Client: The target is a carrier domain-containing protein from Streptomyces, possibly just one domain of it, and the binder is a nanobody.

Target sequence: MTPPQSLDDDAGDIMATQLAQAWHMTFGTPPDESSNFYEAGGQSIDAARMASAAAQSLPQVEDLDAHLMTSLLNEERWADVVRSGREFIAQSPRDPDLGTAG

Starting nanobody: QVQLQESGGGLVQPGGSLRLSCAASGRISNIIASSWFRQAPGKEREFVAVAVERRGKTFYADSVQGRFTVSRDDAKNTVYLQMNSLKPEDTAVYYCAIDGRDERGRYRVYWGQGTQVTVSS

Predicted structure:
Amino acid sequence: MTPPQSLDDDAGDIMATQLAQAWHMTFGTPPDESSNFYEAGGQSIDAARMASAAAQSLPQVEDLDAHLMTSLLNEERWADVVRSGREFIAQSPRDPDLGTAG
Amino acid sequence: QVQLQESGGGLVQPGGSLRLSCAASGRISNIIASSWFRQAPGKEREFVAVAVERRGKTFYADSVQGRFTVSRDDAKNTVYLQMNSLKPEDTAVYYCAIDGRDERGRYRVYWGQGTQVTVSS
């Protein structure tokens, strides 16, 4: 039995899909769970571009581009980048920042 | 509630140097990376430099490679950007950003307010 997906789970799925597409466009092959950004030939400009591309699909998640960039540069495996991104989305602006608090 | 404040910007001649500082008003736990971005009028904010804490590595945009150096002084809770051989195209508002975890272990990206750097004769 699969529990209902939350809005954070949907956003995480979108992020993972968009970042994988950016990876594929950048390196010419889709990532697998063990893919390493540096072994694929990634540079800091690639990380910034890929992160920006993926984050554009989720403008409601503040600072997602900055976090995805640092995750691509910091984590050793694609799976860890995705997990970090999902955790960021789940913890990032929950209540007031998109409402009237601005 | 932690805020970052940049300082050290200003007007400088081409070929000159500036050192930007970015001080945090409180503690940021488990810092992952300290970054600098810049935004020129009418352009999108662009990546400049990043210090990745765990790997002990720094990375730079091609346009600043060899001229800029990012560093962090943990004792002062401060991030620096040393900018040498400045060019007019370096003119922008420079922002620091720190990706880390708050006291509850939640990811947070903290941004400074920006400091103007103008490179002109």

Where does the nanobody sit?

Consultant: On a mostly helical site that includes target Y38, S44, H67, M69, T70, L73, N74, E87, F88 and Q91, with D63, E75 and E76 in loops. Numbering runs sequentially along each chain, without an antibody scheme. All structures and outcomes here come from computer predictions, not measurements.

Client: What does F59->Y/G105->T do to the starting nanobody? Its F59, in CDR2, rests against target Y38, S44 and L73, while G105, in CDR3, grazes target E87 and Q91.

Consultant: The design is far less likely to bind, by the model, and has no reliable pose. Threonine may restrict a loop that needs glycine's flexibility, but the two mutations cannot be separated here.

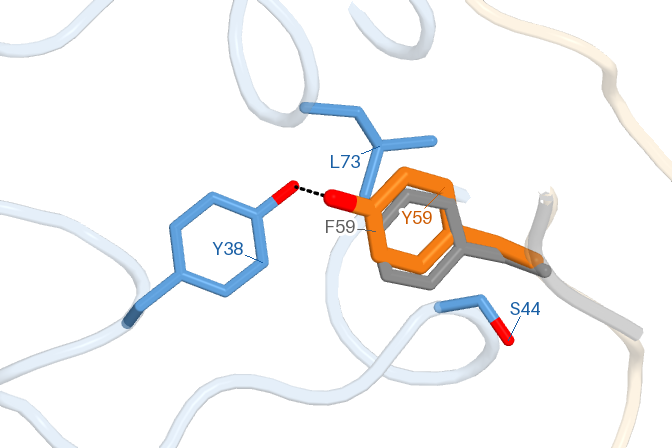
F59->Y near target Y38, S44 and L73, with the old side chain gray, the new one orange and target residues blue. These views use one predicted model apiece and draw its polar contacts as dashes; a bond that most other predictions lack is treated as absent in the text.

Client: What about V52->I/R101->Y? V52 in CDR2 brushes target L73 and N74, and R101 in CDR3 forms a salt bridge with target E87.

Consultant: The pair is predicted to destabilize the complex severely, leaving its geometry uncertain. Tyrosine cannot replace arginine's charge and isoleucine adds bulk, so either could be responsible.

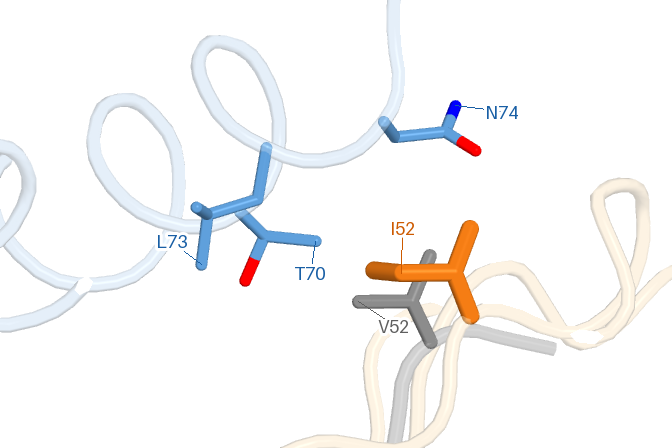
V52->I beside target T70, L73 and N74.

Client: And F59->I alone, replacing the ring that meets target Y38, S44 and L73?

Consultant: That is predicted to weaken binding. I59 keeps S44 and L73 but loses Y38, probably for lack of reach. Binder D99 also stops packing against target H67, although binder R45 gains a salt bridge with target D65.

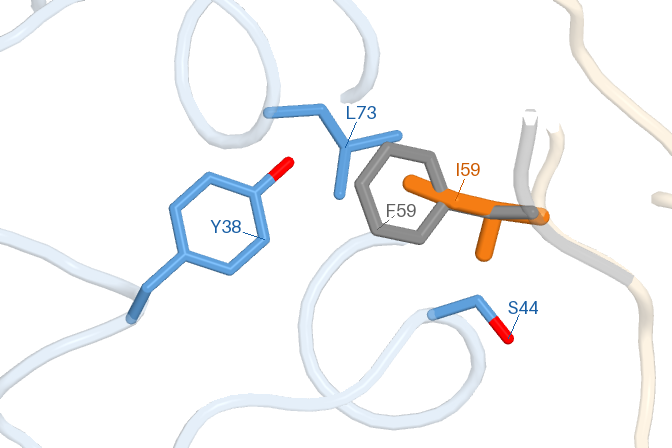
F59->I with target Y38, S44 and L73.

Client: How does K57->R/F59->Y fare? K57, in CDR2, has no lasting contact, and F59 touches those same target residues.

Consultant: It is predicted to strengthen binding and becomes the current lead. R57 lies against target Y38, while Y59 packs only against L73. Binder E53 gains a backbone hydrogen bond to target N74, and binder R106 loses its bond to the target Q91 backbone. Arginine's flat guanidinium group may suit the aromatic Y38, though neither mutation is isolated. Y59 is evidently acceptable in this pairing, which casts suspicion on G105->T earlier.

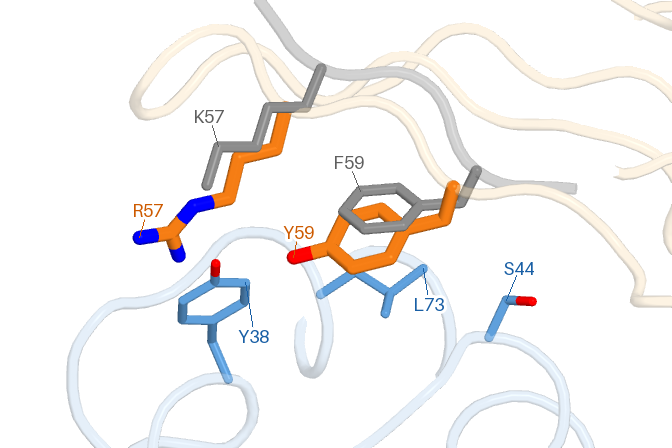
F59->Y and K57->R near target Y38, S44 and L73.

Client: Building on that, what of V52->F? The valine now sits against target L73 and N74.

Consultant: Predicted binding weakens sharply, and no dependable pose emerges. Both larger residues tried here appear in poorly faring designs, suggesting little spare room.

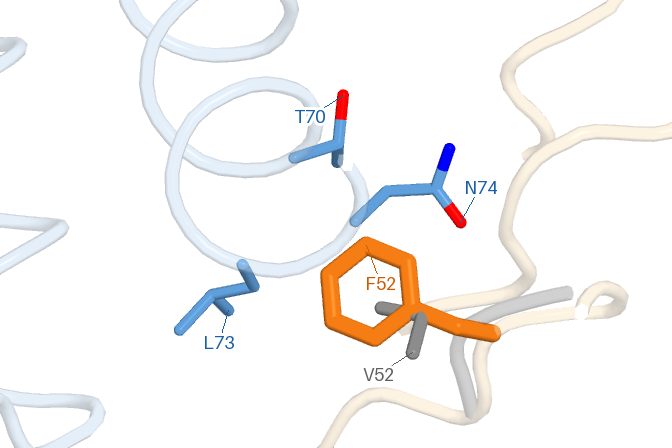
V52->F laid onto the earlier design's pose, with target T70, L73 and N74.

Client: Consider R57->W/V109->E. R57 contacts target Y38, and V109 in CDR3 nestles against target D63, A66 and F88.

Consultant: By the model, this design is much less likely to bind, and its placement is unclear. Glutamate would put a negative charge beside acidic D63 and nonpolar F88, a plausible mismatch, but the tryptophan may contribute too.

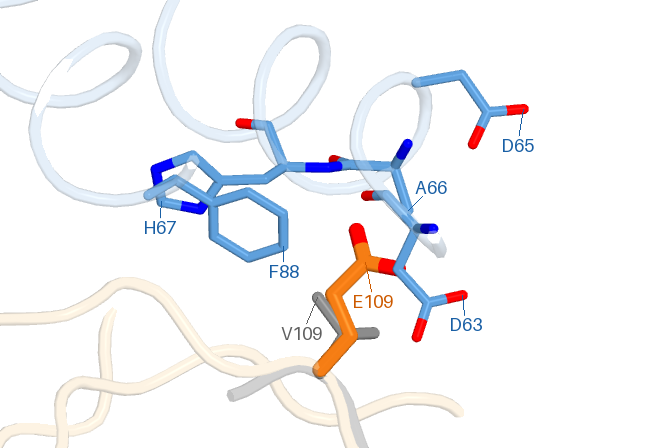
V109->E laid onto the earlier design's pose, with target D63, D65, A66, H67 and F88.

Client: What happens with R57->D/D99->N? Besides R57 on target Y38, this changes D99 in CDR3, which hydrogen-bonds to target H67 and T70 and packs against H67.

Consultant: A large destabilization is predicted. D57 makes no steady contact, and N99 leaves H67, instead touching T70 and bonding to the target A66 backbone. Binder E53 and R54 lose their backbone bonds to target N74. New salt bridges, from binder R45 to target D65 and binder R54 to target E76, apparently cannot make up for these losses.

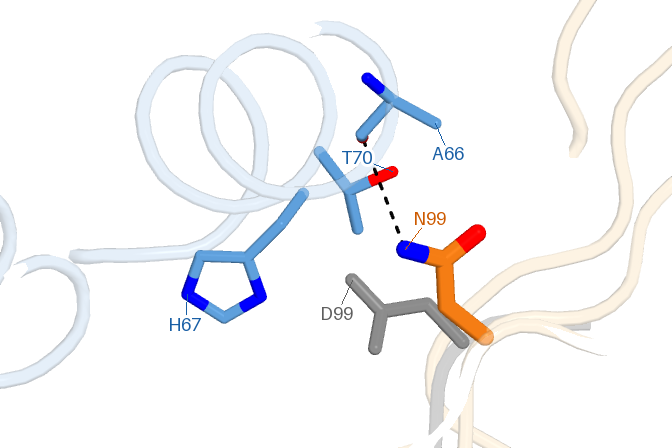
D99->N among target A66, H67 and T70.

Client: And R54->H/D99->W? R54 in CDR2 hydrogen-bonds to target N74, packs against N74 and E76, and forms a salt bridge with E75. D99 holds target H67 and T70.

Consultant: Binding is predicted to be far weaker, with no trustworthy pose. Histidine lacks arginine's reach and dependable charge, and tryptophan is a bulky substitute for a small acid. Either change could disrupt these polar contacts.

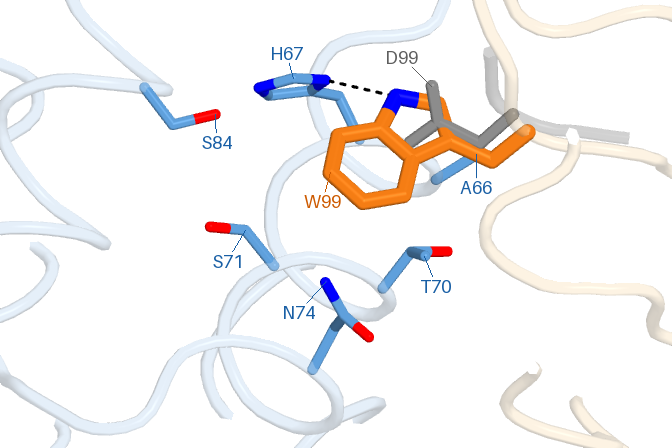
D99->W with target A66, H67, T70, S71, N74 and S84.

Client: What about S35->N, in CDR1? The serine only skims target M69 and T70.

Consultant: The model makes it much less likely to bind. N35 skims the same residues, binder I32 gains contact with target N74, and binder E53 loses its backbone bond there. These modest shifts do not explain so large an effect.

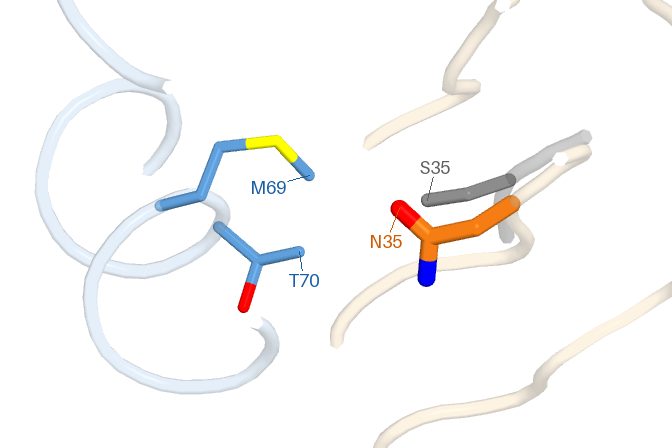
S35->N near target M69 and T70.

Client: Also in CDR1, A33 rests on target T70. How does A33->F do?

Consultant: It is predicted to destabilize the complex greatly, and the nanobody finds no convincing position. A phenyl ring probably cannot fit where a methyl group already meets the helix.

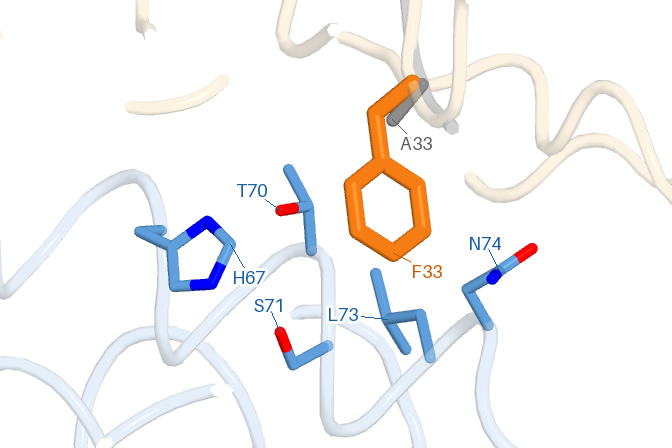
A33->F laid onto the earlier design's pose, with target H67, T70, S71, L73 and N74.

Client: What does R57->W do by itself, replacing the arginine on target Y38?

Consultant: It weakens predicted binding. W57 finds no stable contact, so being aromatic seems insufficient for engaging Y38, and binder Y107 stops packing against target S84. The setback is smaller than with R57->W/V109->E, implying that the glutamate does harm of its own.

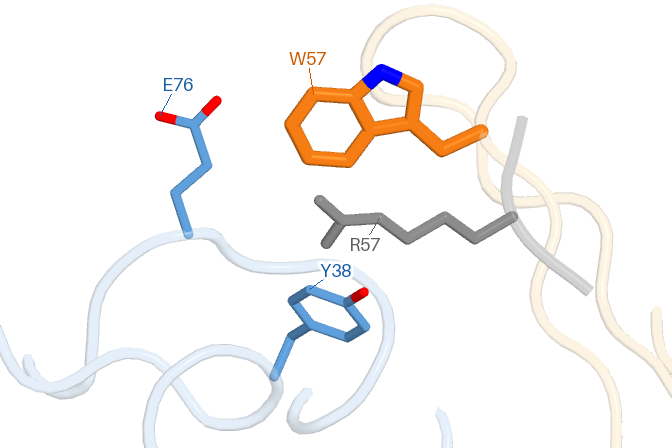
R57->W with target Y38 and E76.

Client: And R101->M/V109->I? R101 pairs with target E87, and V109 touches target D63, A66 and F88.

Consultant: This design is far less likely to bind, by the model, and its pose is unresolved. Like tyrosine earlier, methionine cannot form the salt bridge, but isoleucine might also crowd its neighbors.

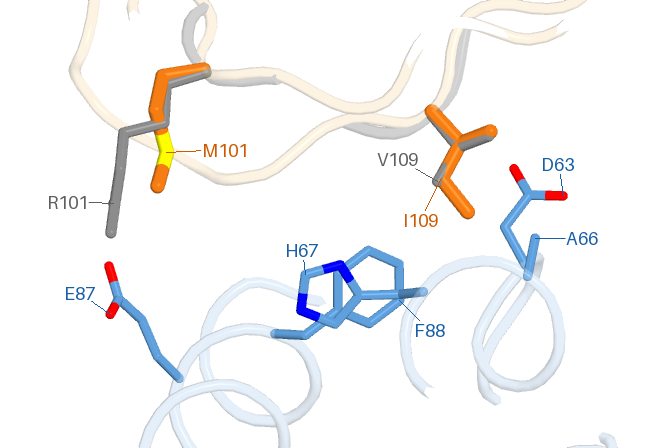
V109->I and R101->M laid onto the earlier design's pose, with target D63, A66, H67, E87 and F88.

Client: What of Y107->L, in CDR3? The tyrosine packs against target H67, S84, E87 and F88, hydrogen-bonds to S84, and bonds through its backbone to Q91.

Consultant: The mutation is predicted to stabilize the complex, so the current lead now carries it alongside R57 and Y59. L107 gives up S84 but keeps the other contacts, and binder I32 gains target N74. A compact nonpolar side chain may fit better beside F88, and the hydroxyl's bond appears dispensable.

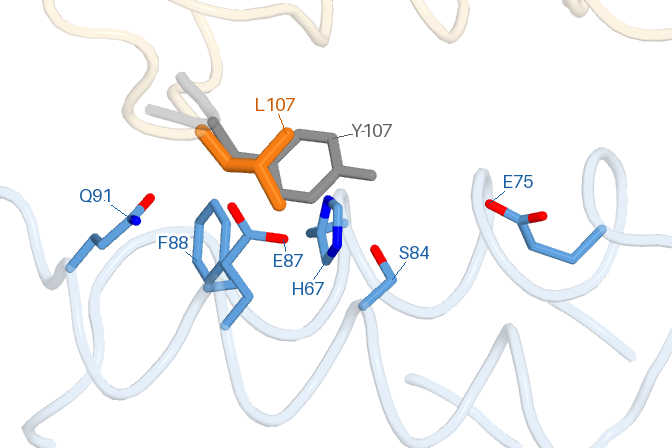
Y107->L with target H67, E75, S84, E87, F88 and Q91.

Client: From there, how about R54->K/D99->N? R54 engages target N74, E75 and E76, and D99 engages target H67 and T70.

Consultant: Predicted binding falls steeply. K54 only grazes N74 and E75, while N99 holds T70 but not H67. Binder I32 and E53 lose target N74, and binder L107 loses H67, though binder R55 picks up target E76. Lysine keeps the charge and asparagine the shape, but together they seem unable to sustain the original network.

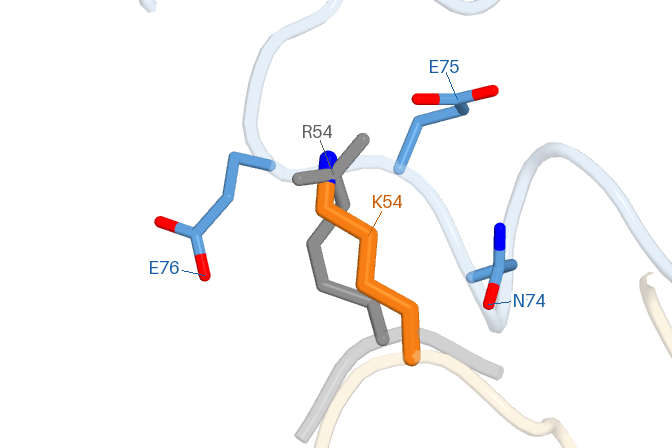
R54->K near target N74, E75 and E76.

Client: And D99->S alone, at that same contact with target H67 and T70?

Consultant: That is predicted to destabilize the complex heavily. S99 still bonds to T70 but loses H67. Binder E53 loses its bond to target N74 and binder R54 its packing on target E76, while binder R45 and Y59 gain target D65 and S44, respectively. Since asparagine also lets go of H67, the histidine probably favors a carboxylate partner.

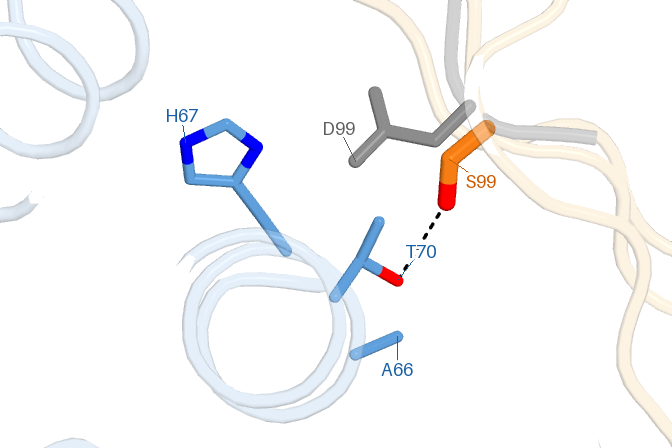
D99->S with target A66, H67 and T70.

Client: What about L107->E? The leucine lies against target H67, E87 and F88, with a backbone bond to Q91.

Consultant: Binding becomes much less likely, by the model, and no credible pose remains. A charge beside F88 and the like-charged E87 is probably unwelcome where tyrosine and leucine both fit.

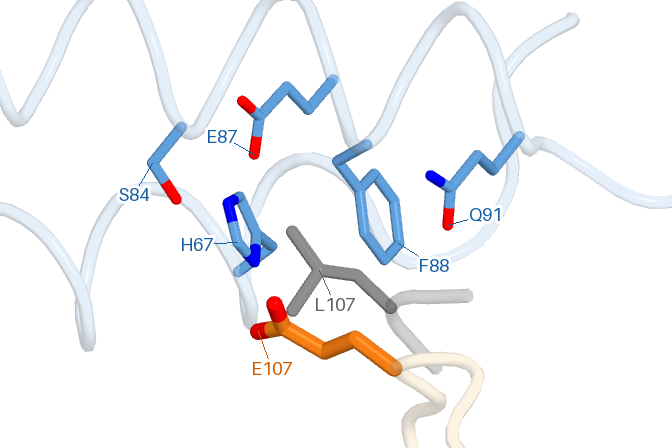
L107->E with target H67, S84, E87, F88 and Q91.

Client: How does A33->G/R106->D fare? A33 sits on target T70, and R106 in CDR3 leans on target Q91.

Consultant: The pair is predicted to strengthen binding and joins the current lead. G33 only brushes T70, and D106 still packs against Q91. Binder I32 loses target N74, and binder D99 loses its hydrogen bond to T70. The contacts do not explain the gain, and neither mutation can be credited alone.

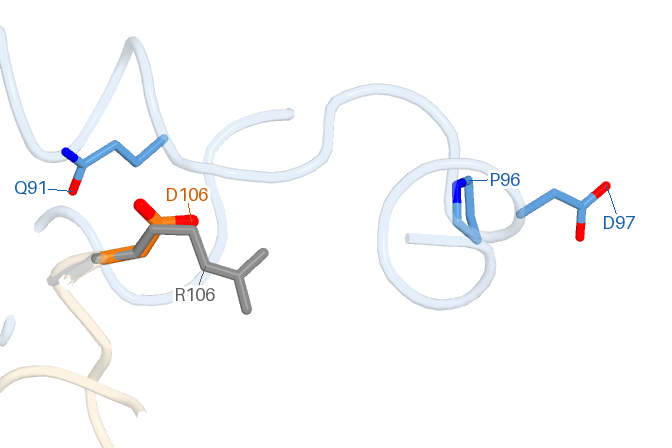
R106->D near target Q91, P96 and D97.

Client: Which design is best overall?

Consultant: That one, carrying A33->G/K57->R/F59->Y/R106->D/Y107->L. It is far more likely to bind than the starting nanobody, by the model, and its predicted interface is confident.

Final nanobody: QVQLQESGGGLVQPGGSLRLSCAASGRISNIIGSSWFRQAPGKEREFVAVAVERRGRTYYADSVQGRFTVSRDDAKNTVYLQMNSLKPEDTAVYYCAIDGRDERGDLRVYWGQGTQVTVSS

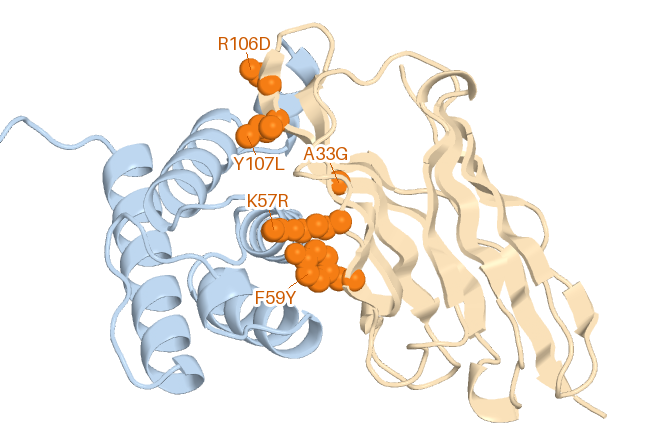
The final complex, with the target pale blue, the binder pale orange and side chains that differ from the start as orange spheres.

Client: So what does this target want from a binder?

Consultant: The predictions favor aspartate at binder position 99 for target H67, and leucine at 107 and valine at 109 around target F88. In CDR2, they favor arginine at 57 against target Y38, paired with tyrosine at 59 against target L73. Arginines at 54 and 101 reach target E75 and E87 and look worth keeping, although they change only in paired mutations. Framework F37, F47, Y60 and W111 cover target M69, S44 and D63, but no design tests them.

The predictions favor keeping binder positions 33, 35 and 52 small, and argue against acids at 107 and 109, tryptophan at 57 and isoleucine at 59. They also disfavor giving up the charge at 99, even when new salt bridges appear elsewhere.